User: How does a small helical binder hold on to a surface where acidic side chains and exposed backbone lie among greasy patches? The target is the damage-inducible protein DinB from Pseudomonadota.

Target sequence: MTNQFEMLARWTAWANERMYQACAGLSSDEYFLARACAFGSIHHTLNHLLATDRIWLGRLSGEGHAIPALDFVVCDDFDSLRTERRAEDERLARIVGAVARNDLNADVNYTSMDGTPQRKPLGLVLSHLFLHHAHHRGQVHALLSQTPVAPPALDVTYFPLG

Starting binder sequence: SPFEDLGLSDDQLERIVEMAMETLDRLERRNGANPYIYNLRRYFDKYKRGEPLSASEADQIRDYIQMFRLI

A model of the two together, with the target as the first chain:
Amino acid sequence: MTNQFEMLARWTAWANERMYQACAGLSSDEYFLARACAFGSIHHTLNHLLATDRIWLGRLSGEGHAIPALDFVVCDDFDSLRTERRAEDERLARIVGAVARNDLNADVNYTSMDGTPQRKPLGLVLSHLFLHHAHHRGQVHALLSQTPVAPPALDVTYFPLG
Amino acid sequence: SPFEDLGLSDDQLERIVEMAMETLDRLERRNGANPYIYNLRRYFDKYKRGEPLSASEADQIRDYIQMFRLI
Repeated sequence: MTNQFEMLARWTAWANERMYQACAGLSSDEYFLARACAFGSIHHTLNHLLATDRIWLGRLSGEGHAIPALDFVVCDDFDSLRTERRAEDERLARIVGAVARNDLNADVNYTSMDGTPQRKPLGLVLSHLFLHHAHHRGQVHALLSQTPVAPPALDVTYFPLG
Repeated sequence: SPFEDLGLSDDQLERIVEMAMETLDRLERRNGANPYIYNLRRYFDKYKRGEPLSASEADQIRDYIQMFRLI
């Protein structure tokens, strides 16, 4: 039986491949264009997703992270960012697979970026991880709708369970 | 204070507000015409000067700093 969070990790990798393939169709000008959005461009929104994944996966794995700010740019260019996204999706699937059958009420302990100790239930952290992805992929979808590139269909019911 | 019911010590609040304003400064340098970033920065400036905020302005800066508490 497939664990729900393990399925969501596989879906996330599938969705990211489709989204990055669409972004690969943009001119450099369109990809980097300053737009009225929370992080300023498609490029910066994709970087935010990668940076926050490193934060949360570092917390879930106990390995920590080195992300200094919410708007941190992990990669300056698209090709490097796509390579890092693929590696992070593999890491996401591995770490989620390691924790997904643990007690969902057990605490994840971490220090937030402001230095405050935090305790959150594992189930909440896993839910946040995937909902945060869906949230920002939705933002990229809306930004792509303003370009000549059609945004891809990413609904979880389109994901081949296979 | 728009932040009174958040349960933050004065030191915690100062750090989070500073983080938020630094983030907004960087985002403004990326795109100074972004009205979301411009308006939030202006509302934080009003807060720092002790100027009254509308309920909507207070809600917006309160919501923005909550992102920094979750990460």

Reply: It has to offer polar partners and nonpolar bulk, each in the appropriate place. In the starting model, the binder's first helix runs past the target's Asp114, Asp71 and Phe39, while its tail lies against the target's Ile55, Trp56, Leu70 and Met113. All structures and outcomes here come from computation, not experiment.

User: The starting design is our running best. Does the T23K candidate enhance its predicted binding?

Reply: No, predicted binding falls sharply. The binder's Thr23, in the first helix, rests against the target's Asp71, and with lysine there the complex cannot be modelled reliably. Lysine might seem a natural partner for aspartate, but this spot may have room only for a compact side chain.

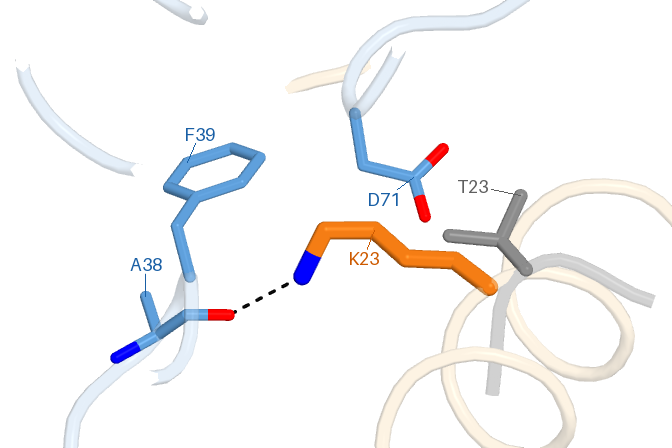
T23K beside the target's Ala38, Phe39 and Asp71, with the old side chain gray, the new one orange and target residues blue. Dashes in these pictures mark polar contacts in a single prediction; the text goes by what most predictions agree on, which may be fewer bonds.

User: What would you expect from R26A?

Reply: Expect weaker binding, likely. The binder's Arg26, a helical turn further along, forms a salt bridge with the target's Asp71. Alanine has neither the charge nor the reach for that, and the binder's placement becomes uncertain.

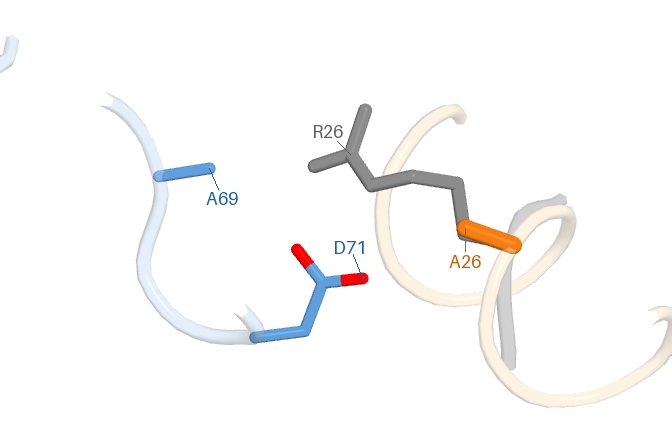
R26A with the target's Ala69 and Asp71.

User: With Y36Q, is modelled binding tightened or loosened?

Reply: Seemingly neither, in the model. Tyr36, in the binder's second helix, leans on the target's Ala38, whereas glutamine finds no lasting partner. That contact apparently contributes little.

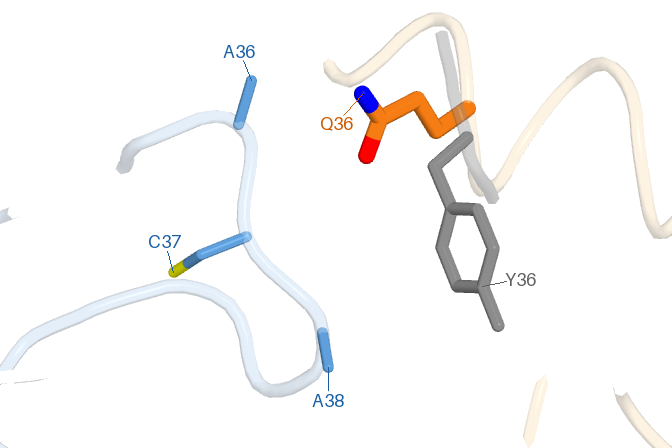
Y36Q with the target's Ala36, Cys37 and Ala38.

User: Does Y36F cost us anything?

Reply: No cost; binding is predicted to hold. Phenylalanine keeps the ring but also loses steady contact with the target's Ala38. Elsewhere, the binder's Leu70 gains a backbone hydrogen bond to the target's Arg59, while the binder's Asn34 loses its bond to the Cys37 backbone and its Ile71 leaves Trp56. Neither replacement of Tyr36 is kept.

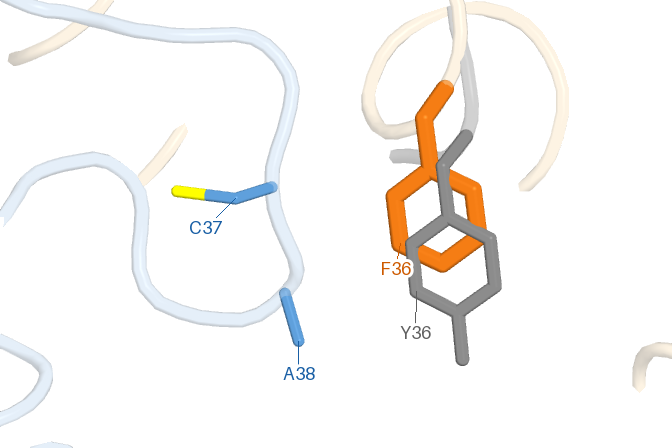
Y36F with the target's Cys37 and Ala38.

User: Does the T23S candidate outperform the running best?

Reply: No, it is predicted to underperform, though less severely than lysine. Serine keeps threonine's hydroxyl but lacks its methyl group, and the contact with the target's Asp71 gives way to an unreliable model. Since both a longer and a smaller residue fare worse, threonine's particular shape probably matters.

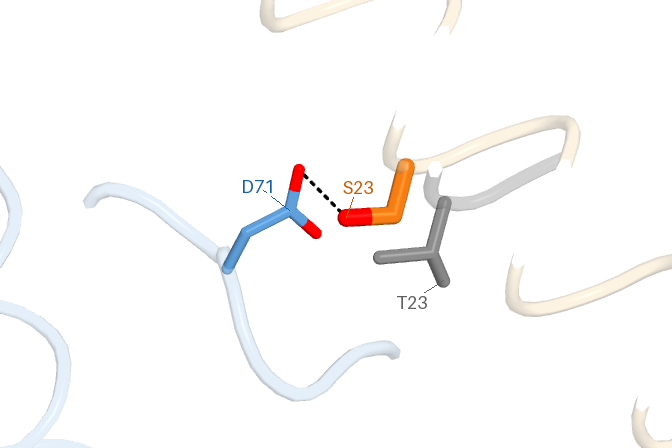
T23S with the target's Asp71.

User: Would R26H hurt the binder's modelled grip?

Reply: Yes, it should weaken binding, going by the prediction. Histidine is shorter than arginine and mostly uncharged at neutral pH, so it is a poor substitute in the salt bridge to the target's Asp71. No dependable arrangement of the complex emerges.

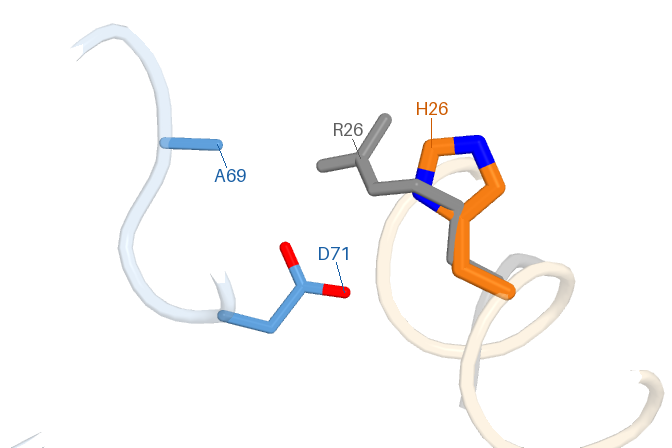
R26H with the target's Ala69 and Asp71.

User: Does R26P enhance predicted binding?

Reply: No, it reduces predicted binding, and again the binder's position is unresolved. Proline removes the charge facing the target's Asp71 and may also distort the helix. Alanine favors helices and still loses, so the missing salt bridge is the simplest shared explanation.

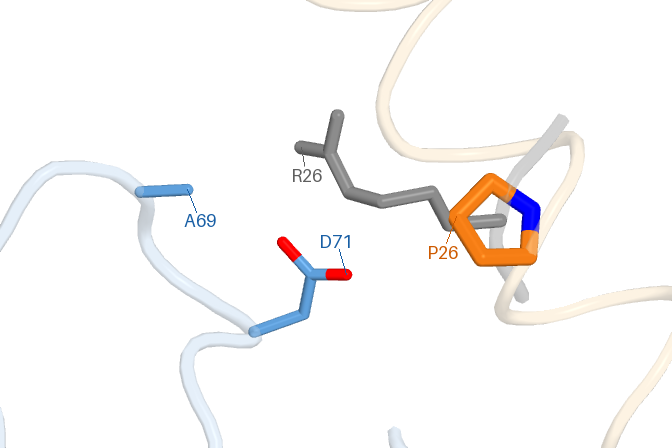
R26P laid onto the earlier design's pose, with the target's Ala69 and Asp71.

User: What would you expect if F68W were applied?

Reply: Expect roughly unchanged binding. Phe68, in the binder's third helix, sits against the target's Leu70. Tryptophan preserves that contact and extends to Ala69, while the binder's Arg15 settles against the target's Asp114. The larger ring seems to fit without adding much, so the starting design remains the running best.

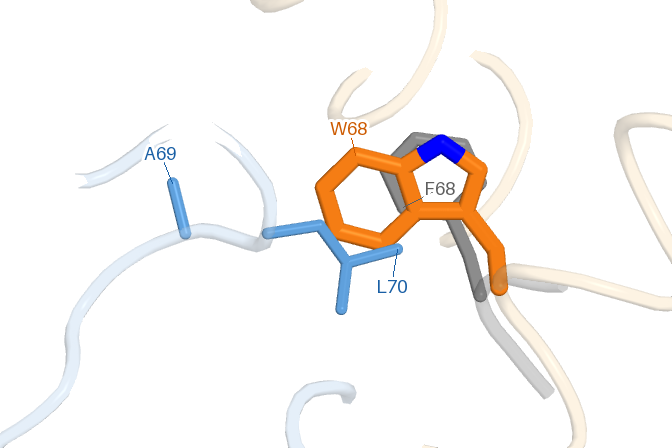
F68W with the target's Ala69 and Leu70.

User: With N31W, is modelled binding tightened or loosened?

Reply: Tightened, by the look of the model. Asn31, toward the end of the binder's first helix, touches only the target's Ala34. Tryptophan spreads across Phe32, Ala34, Gly40, Ser41 and His44, with hydrogen bonds to His44 and the Phe39 backbone. A broad ring bearing a polar NH plausibly suits this partly greasy, partly polar patch.

The neighboring binder residue Arg30 also gains contact with the target's Val73 and a salt bridge to Asp76, although the binder's Ile71 slips off Trp56. N31W is carried into the running best.

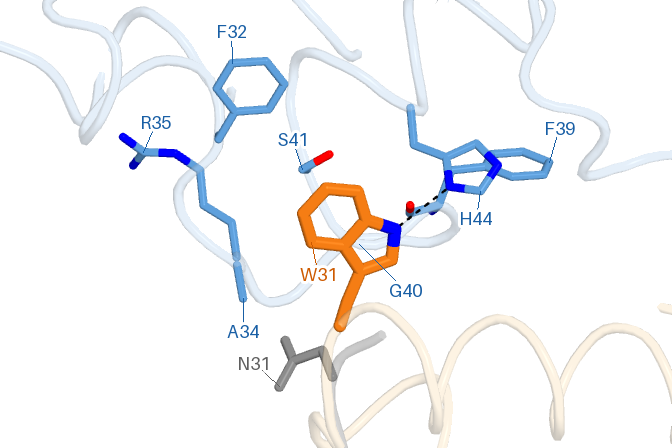
N31W with the target's Phe32, Ala34, Arg35, Phe39, Gly40, Ser41 and His44.

User: Does L70D, in the binder's tail, cost us anything?

Reply: No, it gains predicted binding. The binder's Leu70 offers just a backbone hydrogen bond to the target's Arg59. Aspartate instead bonds through its backbone to Tyr110, lies against Gln118 and Lys120, and forms a hydrogen bond with the former and a salt bridge with the latter. The binder's Ile71 also regains the target's Trp56.

The gain may come from seating the tail against these target strands, though this candidate cannot separate position from charge. L70D joins N31W in the running best.

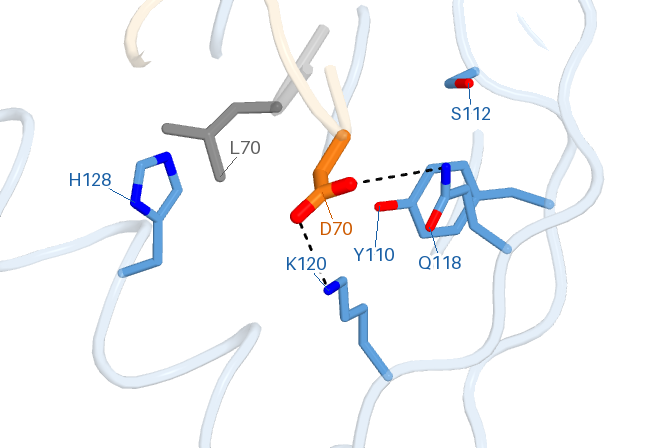
L70D with the target's Tyr110, Ser112, Gln118, Lys120 and His128.

User: Does the Q12R candidate outperform the running best?

Reply: Yes, it is predicted to outperform. Gln12, early in the binder's first helix, simply touches the target's Thr116. Arginine keeps that contact, adds a hydrogen bond to it, and reaches Asp114 to form a salt bridge. Its length and positive charge probably suit this acidic loop.

The binder's Arg15 loses some close contact with Asp114, and its Arg30 loses the salt bridge to Asp76. Even so, Q12R is carried forward with N31W and L70D.

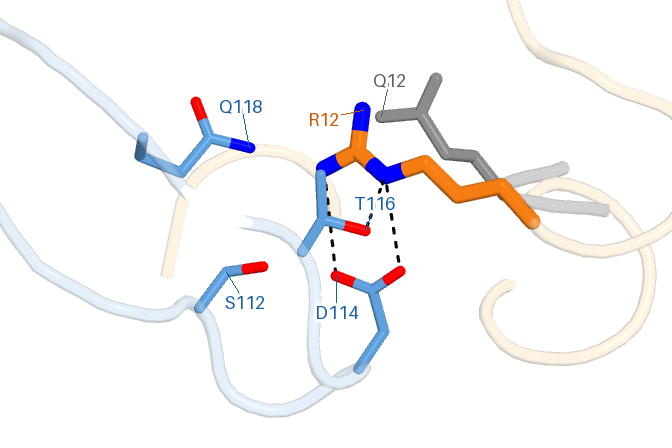
Q12R with the target's Ser112, Asp114, Thr116 and Gln118.

User: Would R30Y hurt the modelled grip?

Reply: Yes, it is expected to weaken binding. In the running best, the binder's Arg30 only grazes the target's His43, His44, Val73 and Asp76. Tyrosine settles against His44, but the binder's Asn34 loses both its contact with Ala36 and its hydrogen bond to the Cys37 backbone. The rigid ring may displace the adjoining binder loop, or the lost charge may matter near Asp76.

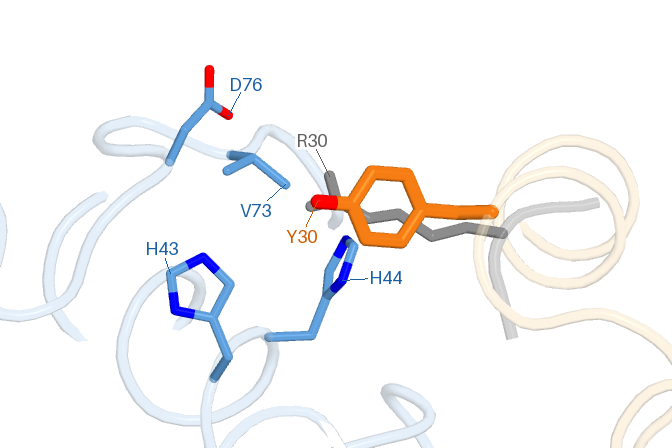
R30Y with the target's His43, His44, Val73 and Asp76.

User: Does F68V enhance predicted binding?

Reply: No, predicted binding drops. Valine scarcely reaches the target's Leu70, which phenylalanine covers. The binder's Thr23 picks up contact with that leucine, but the tail suffers: Asp70 loses its backbone bond to the target's Tyr110 and its close fit against Lys120, and Ile71 leaves Trp56. Given that tryptophan is tolerated, a large ring here probably helps support the tail.

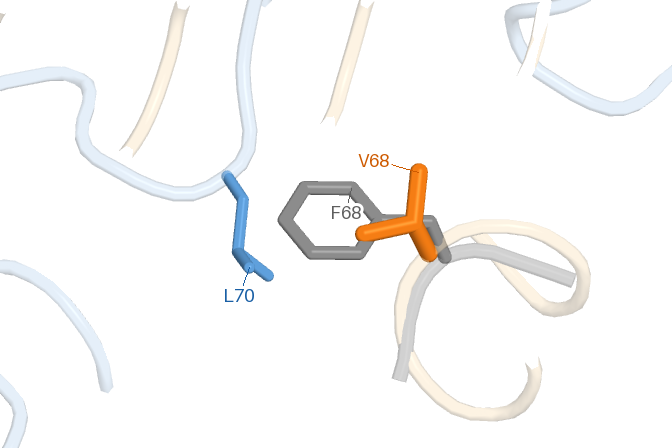
F68V with the target's Leu70.

User: What would you expect from M67W?

Reply: Expect about the same binding. Met67, in the binder's third helix, touches the target's Leu70. Tryptophan trades that for Phe39, His48, His135 and His136. The wider contact brings no predicted benefit, and the contacts alone do not say why. Methionine stays.

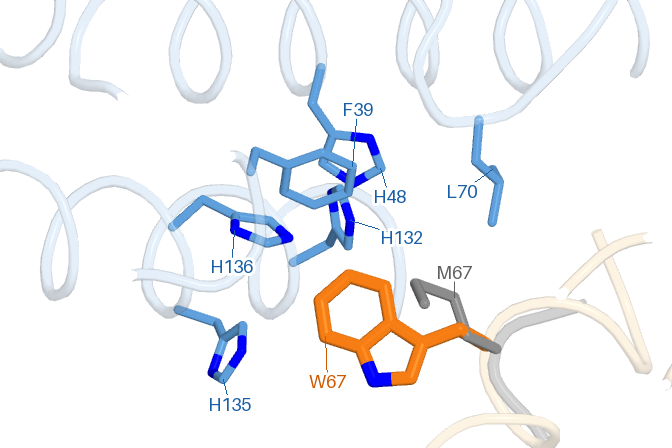
M67W with the target's Phe39, His48, Leu70, His132, His135 and His136.

User: With D70F, is modelled binding tightened or loosened?

Reply: Seemingly neither, as modelled. Phenylalanine gives up the salt bridge to the target's Lys120 but still lies against that residue and keeps the backbone bond to Tyr110. The binder's Arg30 also recovers its salt bridge to Asp76.

Negative charge therefore appears dispensable at this position. Aspartate and phenylalanine share a placement against the target's strands that the original leucine lacks, which may be what counts. The running best keeps aspartate.

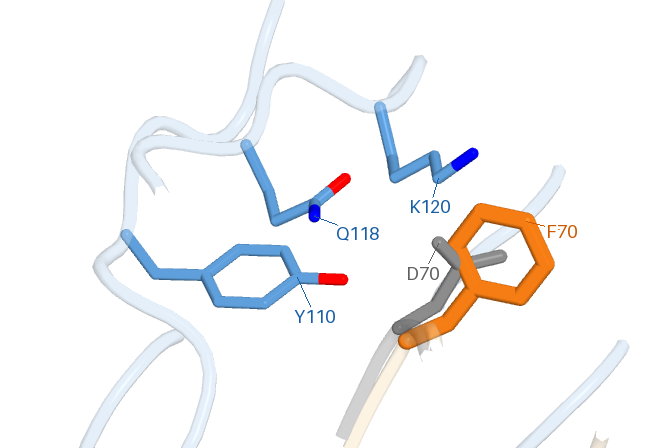
D70F with the target's Tyr110, Gln118 and Lys120.

User: Does R15L cost us anything?

Reply: Yes, a great deal of predicted binding is lost. Arg15, in the binder's first helix, holds the target's Asp114 through a salt bridge and a hydrogen bond to its backbone. Leucine can make neither and merely brushes it, and the binder's Arg12 and Ile16 lose their close fit against Asp114 too.

New links from the binder's Arg30 to Asp76 and from its Arg69 backbone to Gln118 do not compensate. Arg15 seems to anchor this stretch of helix.

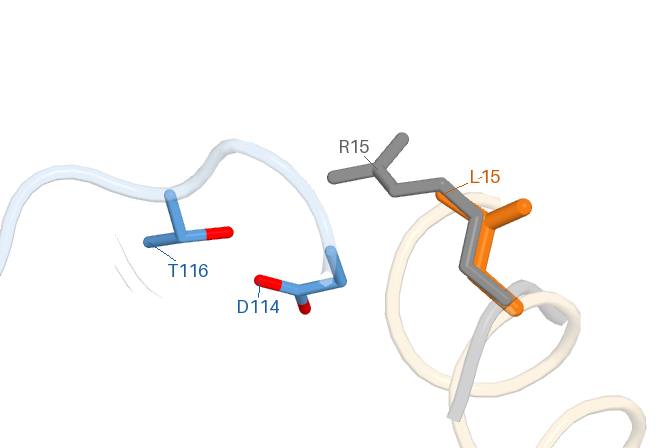
R15L with the target's Asp114 and Thr116.

User: Does the R15Y candidate outperform the running best?

Reply: No, it is predicted to underperform, though by less than leucine. Tyrosine rests against the target's Asp114 but supplies neither of arginine's polar bonds. The binder's Ile16 loses Asp114, and its Met19 loses both Met113 and Asp114.

The binder's Arg30 again pairs with Asp76, and its Asp70 gains contact with Trp56 and a backbone bond to Arg59, without making up the difference. Bulk apparently cannot replace arginine's charge and hydrogen bonding here.

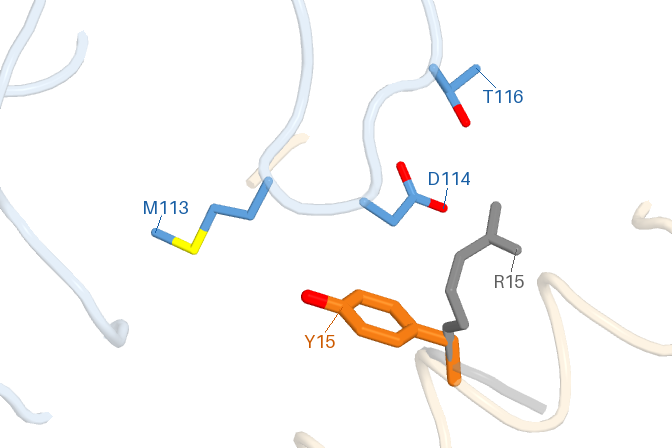
R15Y with the target's Met113, Asp114 and Thr116.

User: Which design is best overall?

Reply: The one carrying Q12R/N31W/L70D. Its predicted binding is far better than that of the starting design, and its interface is modelled with confidence.

Final binder sequence: SPFEDLGLSDDRLERIVEMAMETLDRLERRWGANPYIYNLRRYFDKYKRGEPLSASEADQIRDYIQMFRDI

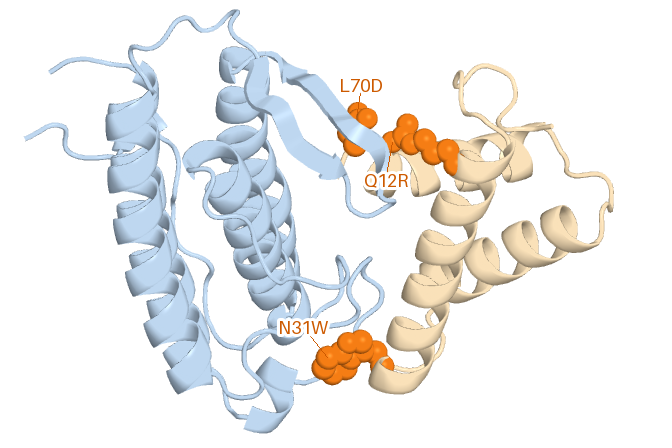
The whole final complex, with the target pale blue, the binder pale orange and the side chains that differ from the start as orange spheres.

User: What does this target want from a binder?

Reply: The predictions favor arginines along the first helix, at binder positions 12 and 15 for the target's Asp114 and at 26 for its Asp71. They favor a compact threonine at 23, arginine over tyrosine at 30, and tryptophan at 31 to cover the patch around the target's Phe32 and His44.

At the binder's other end, they favor a large aromatic residue at 68 against the target's Leu70, and a residue at 70 that sits against Tyr110 and Lys120, with aspartate and phenylalanine serving about equally. The binder's Ile71 fills a nonpolar patch formed by the target's Ile55, Trp56, Leu70 and Met113, though no replacement tests it. Binder positions 36 and 67 tolerate the replacements tried.

The predictions argue against removing the charge at 15 or 26, putting lysine or serine at 23, and shrinking the side chain at 68. They also give no general reward for bulk: of the tryptophans tried, only the one at 31, which adds hydrogen bonds along with surface contact, improves predicted binding.